The antibody Fv described here covered a surface of helices, a stretch of β-strand and adjoining loops on a Streptomyces PqqD family chaperone of lasso peptide biosynthesis.

Target sequence: MSYSLAPHVAAAETDDGMVLLHETTGRYWMLNTTGAAVVRSLRQGKEVAEIVDELSARFSLDITRVTADVDALLKRLTEAGLVTR

Starting heavy-chain and light-chain sequences: VH: EVQLVESGGGLVQPGGSLRLSCAASGFTFSDATMNWVRQAPGKGLEWVGEILPKSGSGTTHYAESVKGRFTISRDDSKNSLYLQMNSLKTEDTAVYYCARWPGGFRLEKDKDGEEDPWGQGTTVTVSS VL: DIVMTQTPLSLSVTPGQPASISCKSSQSLLSLFFGSDLNWVLQKPGQSPQRLIYETSNRASGVPDRFSGSGSGTDFTLKISRVEAEDVGVYYCMQSYVTPTFGQGTKLEIK

A model of the two together, with the target as the first chain:
């Protein structure tokens, strides 16, 4: 299962993570460093399962918990119009 | 004004089927995750399921108590949400609400001009 | 599923006095990406539910400032600084971190 940034959404790195900007509305959202890592991976074309595996390994976290967190993030990004499938 | 109006409730026998509708107005329905929540007589609230906007996937999720029996769908051209209920049980007797609640990003600067609307509910009675 | 446990299940309060409702989740609601996604919902007698608090401590539009939410992880609290007659009803906590689940409700009555 894969996602991509929606049209007219720009990503800018910050010291504390990332800002997603909807260029036509001027609205923006801040992601923490782990959220930024997810967005970077989506922009590289990685599948959700691969992102979950990488986060689980990187932070030594239970894969079931990481899956739930990634699914919740993607739900929120979708609701905000920042990503599409 | 933001409104959700449920319809289609009624009396049905165990094993039967019923289709609920929820008509939405006053907001951009096609961008919203929509939910069904039910309340058995004299009991608390129970989440039934959700459907995401089609722009994100149109994915549905269900409570375990209804999985395999209930199906949520949407028609964005009609601003309508549906709940198809099959293989109904007496435990499914409840008032059914449709509801919208917003996503969780704290930095969106819009005040929530739209409320977190819930409909008035429609009653489903499953009885012999 | 995450089980939400509310205490007390019933509360009788003299008008003007404070009230406090506890909600505990069976798993942490903290995520890699967000704070705790805990909501408080009120159902007044004969009415549809309405959301009072989202993301633990944020009041929904039109909710008086006498309502406040706090907590983190697994332990959450709704406080009403001065109970008014219009506050009667059943209060539910709800997590929306994963598949939404509700607490069993706390009935608030006026003494």
């Amino acid at each position: 299962m894969s996602y991509s940034l929606a049209p007219h959404v720009a990503a800018a790195e910050t010291d504390d993570g990332m800002v997603l900007l909807h260029e036509t509305t001027g609205r923006y959202w801040m992601l923490n460093t782990t959220g930024a890592a997810v967005v970077r991976s989506l922009r590289q074309g990685k599948e959700v399962a691969e992102i979950v595996d990488e986060l689980s390994a990187r932070f030594s976290l239970d894969i079931t918990r990481v899956t739930a967190d990634v699914d919740a993030l993607l739900k929120r990004l979708t609701e905000a119009g920042l990503v599409t499938r | 004004e933001v409104q959700l109006v449920e319809s289609g409730g009624g009396l049905v026998q165990p094993g039967g089927s019923l289709r609920l509708s929820c008509a939405a107005s006053g907001f951009t329905f096609s961008d919203a995750t929509m939910n069904w929540v039910r309340q058995a007589p004299g009991k608390g609230l129970e989440w039934v399921g959700e459907i995401l906007p089609k722009s994100g996937s149109g994915t549905t999720h269900y409570a375990e108590s209804v999985k395999g029996r209930f199906t949520i769908s949407r028609d964005d051209s009609k601003n309508s949400l549906y709940l198809q209920m099959n293989s109904l049980k007496t435990e499914d007797t409840a008032v059914y609400y449709c509801a919208r609640w917003p996503g969780g990003f704290r930095l969106e600067k819009d005040k929530d001009g739209e409320e977190d609307p819930w409909g008035q509910g429609t009653t489903v009675t499953v009885s012999s | 599923d995450i089980v939400m446990t509310q205490t007390p299940l019933s509360l009788s309060v003299t008008p003007g006095q404070p009230a406090s409702i506890s909600c505990k989740s069976s798993q942490s609601l903290l995520s890699l990406f967000f704070g705790s996604d805990l909501n408080w919902v009120l159902q007044k007698p004969g009415q549809s539910p309405q959301r009072l608090i989202y993301e633990t401590s944020n009041r929904a539009s039109g909710v008086p400032d006498r309502f406040s939410g706090s907590g983190s992880g697994t332990d959450f609290t709704l406080k009403i600084s001065r109970v008014e007659a219009e506050d009667v009803g059943v209060y539910y906590c709800m997590q929306s971190y994963v598949t939404p689940t509700f607490g069993q409700g706390t009935k608030l009555e006026i003494k």

Residues were numbered sequentially along each chain, not by an antibody convention. Both the structures and the effects on binding came from computer modelling of the interface, not from measurement.

## Round 1: light-chain L30 and F33

Light-chain L30→Y and F33→T changed CDR-L1 of the starting design, which had no reliable placement on the target and so no assignable contacts. The pair came out behind in the prediction and was dropped. The variant could not be placed either, leaving the loss unexplained.

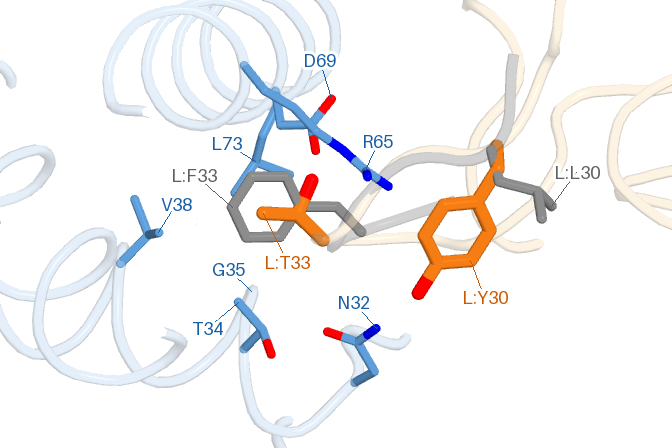
Light-chain L30→Y and F33→T near target N32, T34, R65, D69 and L73, with old side chains gray, new ones orange and target residues blue. In every panel, a dashed line is a polar contact in that particular model; a bond that most other predictions lack is treated as absent in the text.

## Round 2: light-chain S31

Light-chain S31→Y put a large aromatic ring in place of a small polar CDR-L1 side chain whose contacts were unknown. It was predicted to diminish binding. The binding mode remained too uncertain to suggest why, and serine stayed.

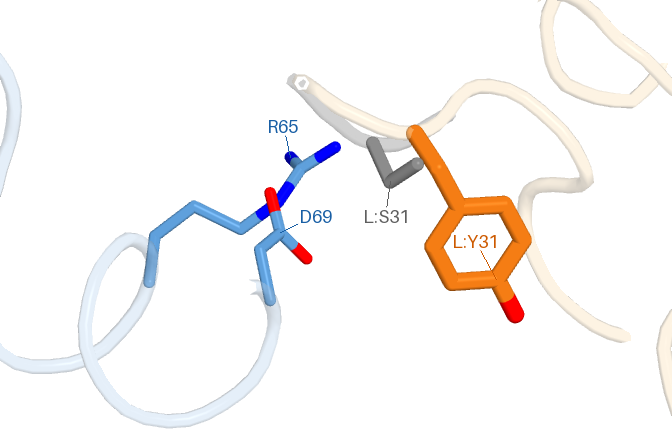
Light-chain S31→Y with target R65 and D69.

## Round 3: light-chain L32, F34 and D37

Light-chain L32→H, F34→M and D37→Q altered three more CDR-L1 residues without established partners. Together they fell behind in the prediction, again with no trustworthy model of the complex. The starting design remained the current lead.

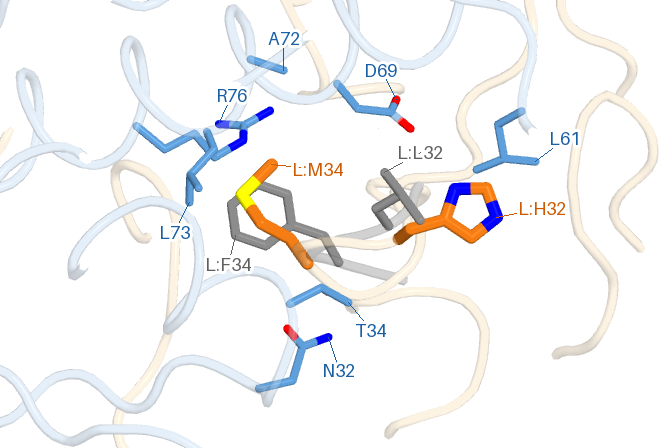
Light-chain L32→H and F34→M near target N32, L61, D69, L73 and R76.

## Round 4: heavy-chain F105 and L107, light-chain S96

Heavy-chain F105→L and L107→E in CDR-H3 were combined with light-chain S96→G in CDR-L3, none of the old residues having defined contacts. The combination was predicted to boost binding and became the current lead, now with a well-defined position on the target.

Heavy-chain L105 lay against target W29, R76 and L77, between strand and helix. Heavy-chain E107 rested on target R27 and W29 and formed a salt bridge with the arginine, while light-chain G96 grazed target R76. Leucine may have fitted better than a rigid ring, and glutamate complemented a positive charge, but no mutation could be credited alone.

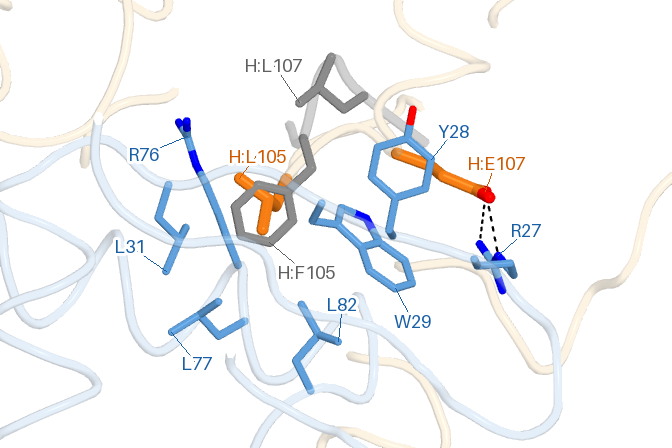
Heavy-chain F105→L and L107→E with target R27, W29, R76 and L77.

## Round 5: light-chain F33 and V98

Light-chain F33→L shrank a side chain nestled among target T34, G35, V38, D69, V70 and L73, and light-chain V98→M replaced one that only brushed target A68. The variant came out far behind in the prediction and was discarded. It no longer had a dependable placement, plausibly because leucine could not fill the ring's space between the helices, although the methionine may have contributed.

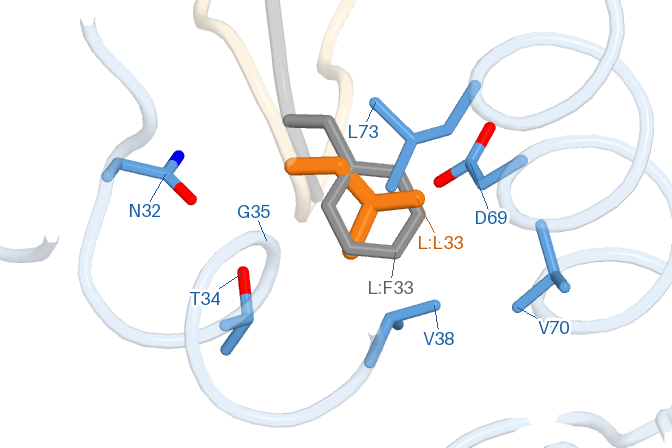
Light-chain F33→L among target T34, G35, V38, V70 and L73.

## Round 6: heavy-chain S55

Heavy-chain S55→A removed a CDR-H2 hydroxyl that hydrogen-bonded to the backbone of target T78. The prediction put this mutation ahead, and it was kept. Alanine made only glancing contact with target T78 and G81. The contacts did not explain the gain, though an exposed hydrogen bond can be worth little because water competes for it.

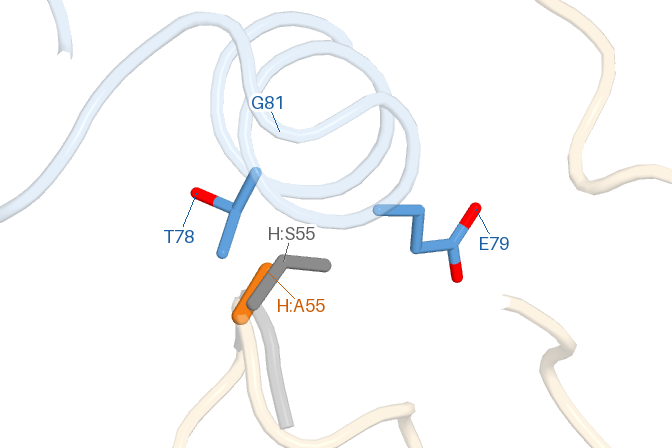
Heavy-chain S55→A beside target T78, E79 and G81.

## Round 7: heavy-chain P53, L105 and E108

The heavy-chain mutations P53→R, L105→W and E108→F were made together. The proline had touched target E79, the leucine target W29, R76 and L77, and the glutamate had leaned on target Y28 and paired with its backbone. The set was predicted to diminish binding sharply and was not retained.

Heavy-chain R53 gained a hydrogen bond to the backbone of target E79, and heavy-chain W105 one to that of target M30, along with contact to target L31. Heavy-chain F108 shifted onto target W29 and M30, losing the pairing with Y28. The added bulk may have pushed CDR-H3 out of alignment with the strand, outweighing the new bonds.

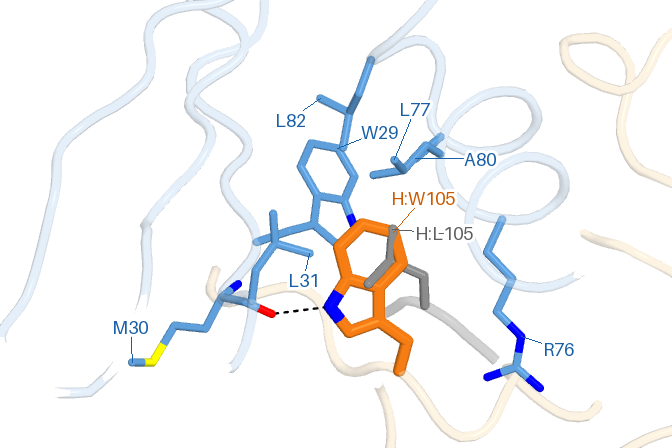
Heavy-chain L105→W with target W29, M30, L31, R76 and L77.

## Round 8: heavy-chain L52, light-chain V98

Heavy-chain L52→F enlarged a residue lying on target K75 and E79, while light-chain V98→L changed one with no persistent contact. The pair came out ahead in the prediction, and both entered the current lead.

Phenylalanine kept the same partners, and light-chain L98 stayed largely clear of the target. An unfavorable approach of heavy-chain E50 to target E79 disappeared, as did contacts of heavy-chain P53 with target E79 and light-chain L32 with target D69. The ring may have covered the aliphatic stems of its partners better while keeping the acids apart, though this round did not isolate it.

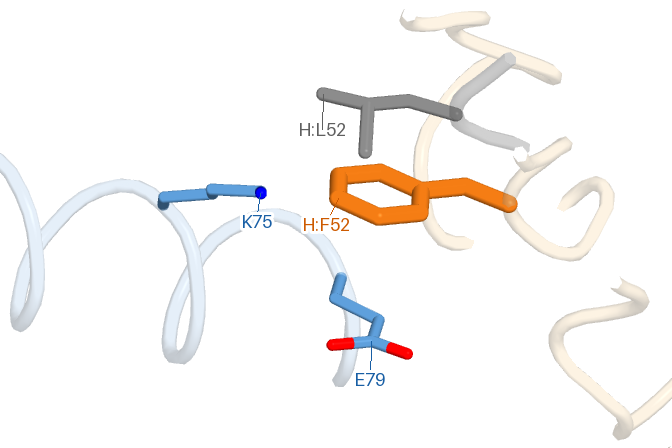
Heavy-chain L52→F against target K75 and E79.

## Round 9: heavy-chain L105, light-chain F34

Heavy-chain L105→F restored the original residue at the site formed by target W29, R76 and L77, and light-chain F34→I replaced a ring resting on target L73 and R76. Predicted binding diminished greatly, so neither was kept. The complex could no longer be modelled with confidence. Crowding on one side of target R76 and a gap on the other were both possible causes.

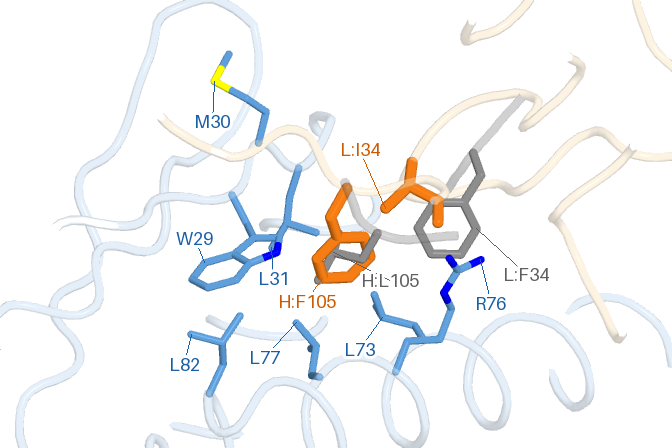
Heavy-chain L105→F and light-chain F34→I with target W29, L73, R76 and L77.

## Round 10: heavy-chain K109, light-chain Y97

Heavy-chain K109→W changed a residue in contact with target Y28, and light-chain Y97→N shortened one that lay against target D69 and hydrogen-bonded to it. This design finished far behind the current lead in the prediction and was set aside.

Tryptophan spread over target G26, R27 and Y28, whereas asparagine lost target D69 and merely skimmed A72 and R76. The loss of tyrosine's reach was a likely cause, but a penalty from tryptophan could not be excluded.

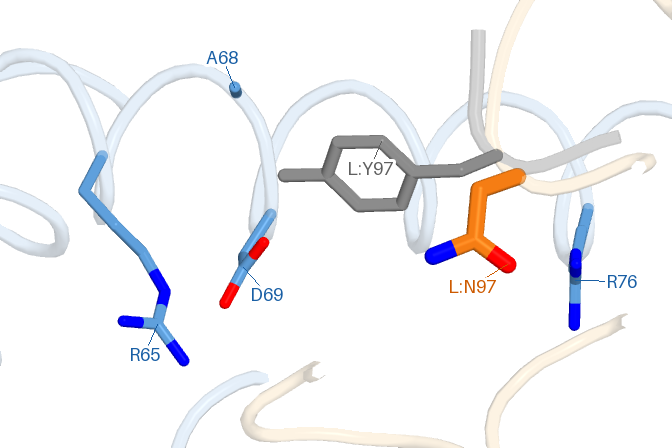
Light-chain Y97→N near target R65, A68, D69 and R76.

## Round 11: heavy-chain R106

Heavy-chain R106→K preserved the charge of a CDR-H3 residue in marginal contact with target W29. It was predicted to boost binding and was carried forward.

Lysine settled against target M30 and formed a backbone-to-backbone hydrogen bond with it, and the backbone of heavy-chain G104 bonded to target E79. Heavy-chain E107 lost its packing against target R27, and light-chain L30 its backbone bond to target R65. The slimmer side chain probably let the loop pair more closely with the strand.

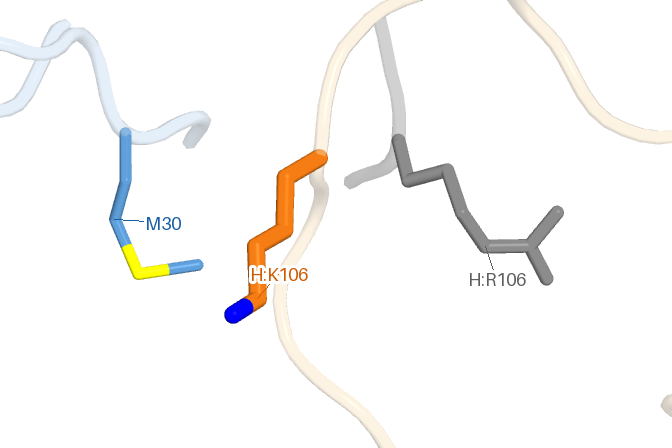
Heavy-chain R106→K beside target M30.

## Round 12: heavy-chain T33, light-chain F33

Heavy-chain T33→K replaced a CDR-H1 hydrogen-bond partner of target E79. Light-chain F33→W enlarged the ring enclosed by target residues including V38, L55, V70 and L73. The two were predicted to diminish binding severely and were rejected. No credible binding mode remained to inspect, but tryptophan may have overfilled the pocket, or lysine may have been too long despite its complementary charge.

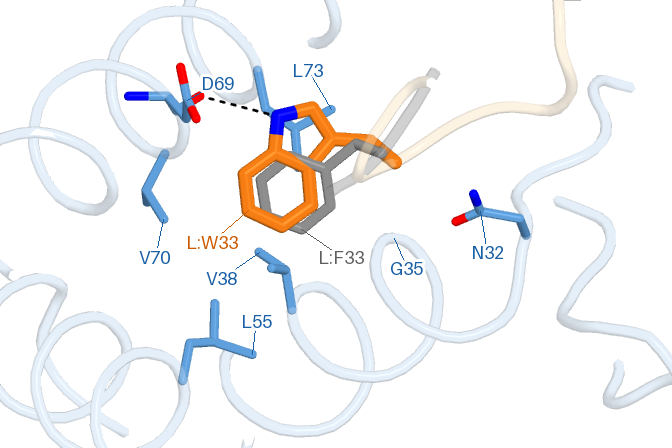
Light-chain F33→W among target G35, V38, L55, V70 and L73.

## Round 13: heavy-chain G104 and E108

Heavy-chain G104→Y and E108→L changed residues whose backbones bonded to target E79 and Y28, respectively. The variant came out about level in the prediction, and the current lead stood.

Both bonds survived. Tyrosine added packing against target R76 and E79, and leucine lay on target V19, Y28 and M30. Light-chain L30 regained its bond to target R65, while heavy-chain K106 lost its packing on target M30. These positions seemed tolerant while the backbone pairing held, but the extra contact brought no evident benefit.

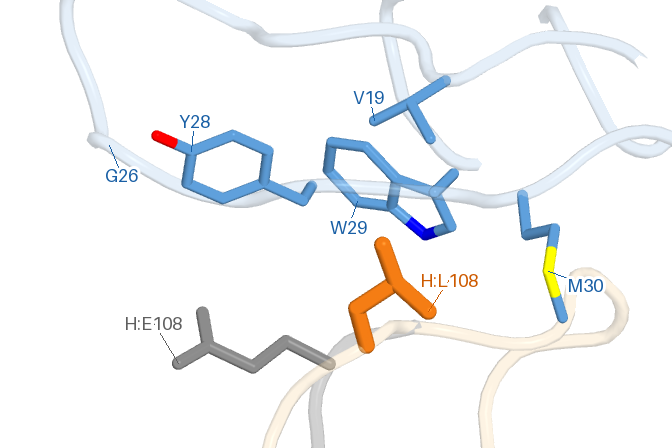
Heavy-chain E108→L with target V19, Y28 and M30.

## Round 14: heavy-chain G103 and G104

Heavy-chain G103→S and G104→S replaced adjacent glycines, the first just reaching target E79 and the second bonded to it through the backbone. The double mutation moved ahead in the prediction and became the current lead.

Both serines lightly touched target R76, and the first also E79. The backbone bond was gone, along with a salt bridge from light-chain D37 to target R76 and some packing on target M30 and A72. The contacts did not account for the gain; reduced loop flexibility was one possibility.

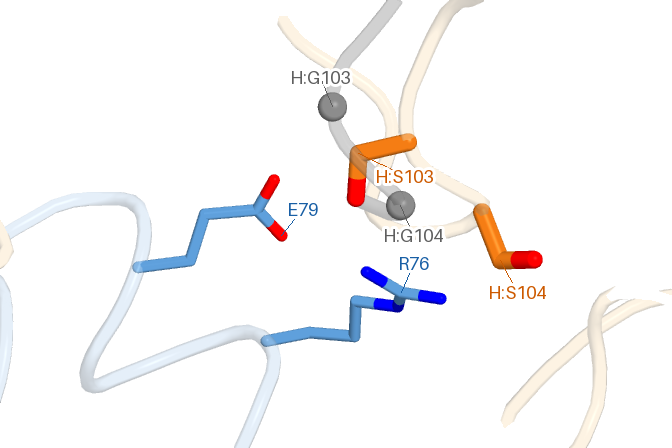
Heavy-chain G103→S and G104→S near target R76 and E79.

## Round 15: heavy-chain F52

Heavy-chain F52→M exchanged the ring lying across target K75 and E79 for a flexible chain. It was predicted to diminish binding strongly, and phenylalanine stayed.

Methionine touched the same residues, and heavy-chain P53 and S104 gained contacts, but heavy-chain E50 again approached target E79. Heavy-chain D31 lost its packing on target R27, and light-chain S31 its hydrogen bond to target D69. Since the acids came close with both leucine and methionine, the ring probably helped to hold them apart.

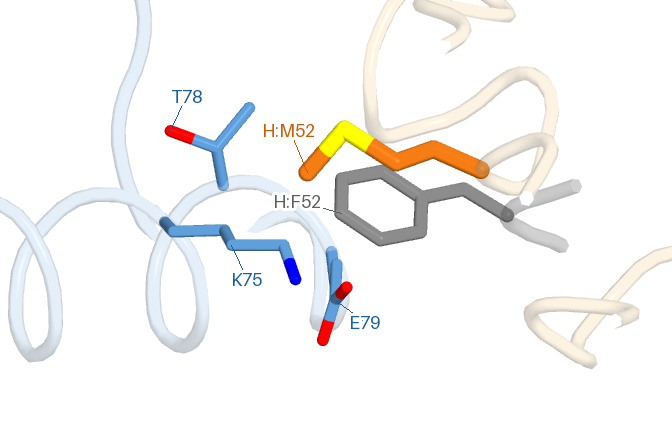
Heavy-chain F52→M with target K75, T78 and E79.

## Round 16: light-chain S36

Light-chain S36→T added a methyl group to a CDR-L1 residue with no lasting target contact. Predicted binding was essentially unchanged, and the mutation was not adopted. Threonine found no stable partner either, which probably explained the indifference.

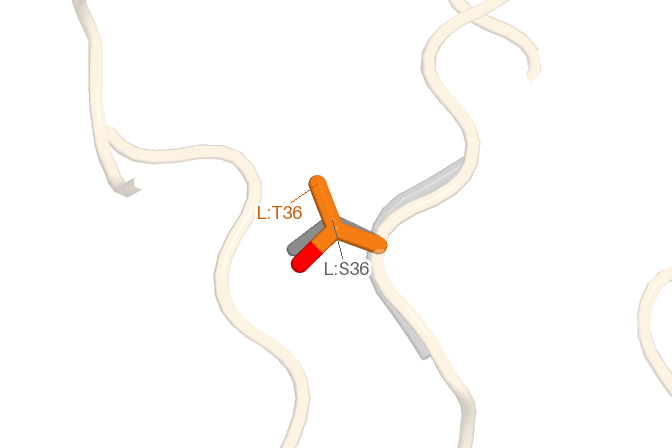
Light-chain S36→T, with no target residue close enough to be drawn.

## Round 17: light-chain S28

Light-chain S28→T made the same substitution at a residue that brushed target R65. The prediction placed it roughly even with the current lead, which kept its serine. Threonine lay more fully against the arginine, but contact with such a flexible side chain apparently added little.

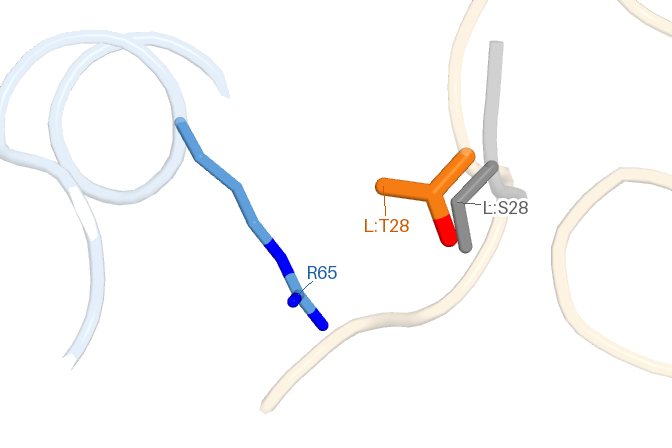
Light-chain S28→T beside target R65.

## Round 18: light-chain S31

Light-chain S31→R replaced a hydrogen-bond partner of target D69 with a long, positive side chain. It came out behind in the prediction and was dropped.

Arginine lost that bond and sat near the like-charged target R65. Its neighbors rearranged: light-chain L32 gained packing, light-chain F33 lost its backbone bond to target N32, and light-chain Y97 traded packing on target D69 for a bond to the backbone of A68. Repulsion probably contributed, though the earlier result with tyrosine suggested that size also mattered.

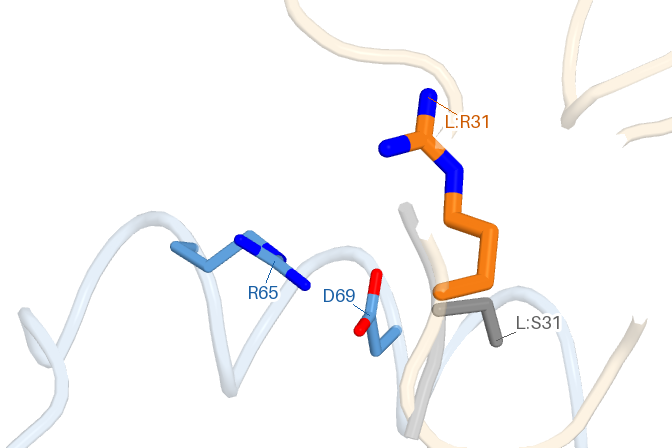
Light-chain S31→R with target R65 and D69.

## The resulting design and its interface

The best design overall emerged from round 14 and came out far ahead of the start in the prediction. It carried heavy-chain L52→F, S55→A, G103→S, G104→S, F105→L, R106→K and L107→E, with light-chain S96→G and V98→L.

Final sequences: VH: EVQLVESGGGLVQPGGSLRLSCAASGFTFSDATMNWVRQAPGKGLEWVGEIFPKAGSGTTHYAESVKGRFTISRDDSKNSLYLQMNSLKTEDTAVYYCARWPSSLKEEKDKDGEEDPWGQGTTVTVSS VL: DIVMTQTPLSLSVTPGQPASISCKSSQSLLSLFFGSDLNWVLQKPGQSPQRLIYETSNRASGVPDRFSGSGSGTDFTLKISRVEAEDVGVYYCMQGYLTPTFGQGTKLEIK

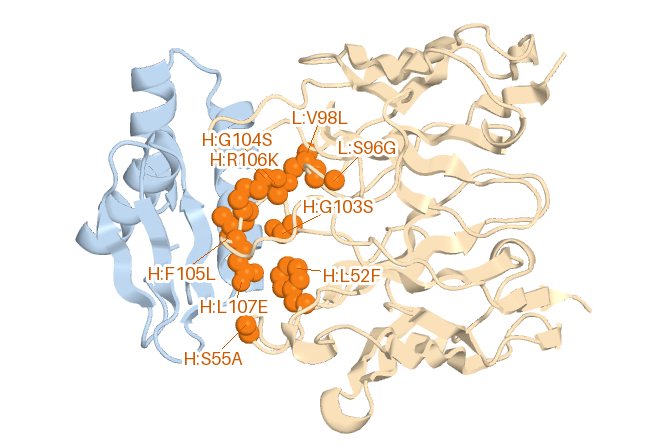
The whole final complex, with the target pale blue, the binder pale orange and side chains that differ from the start as orange spheres.

Along the target's strand, the predictions favored backbone pairing, from heavy-chain K106 to target M30 and from heavy-chain E108 to target Y28. Alongside it they favored leucine at heavy-chain 105, against target W29, R76 and L77, and acidic partners for target R27, supplied by heavy-chain D31 and E107.

On the helices, they favored phenylalanine at light-chain 33, in the pocket lined by target V38, L55, V70 and L73, at light-chain 34, against target L73 and R76, and at heavy-chain 52, across target K75 and E79. Hydroxyl groups suited the target's acids, with light-chain S31 and Y97 bonding to target D69 and heavy-chain T33 to target E79, while heavy-chain E50 paired with target K75.

The predictions disfavored bulky residues at light-chain 31 and methionine at heavy-chain 52. On the less direct evidence of combined mutations, they also disfavored aromatics at heavy-chain 105 and replacement of light-chain F33, F34 or Y97. Overall, they preferred side chains sized to their sites, intact backbone pairing and separated acids to simply adding contact.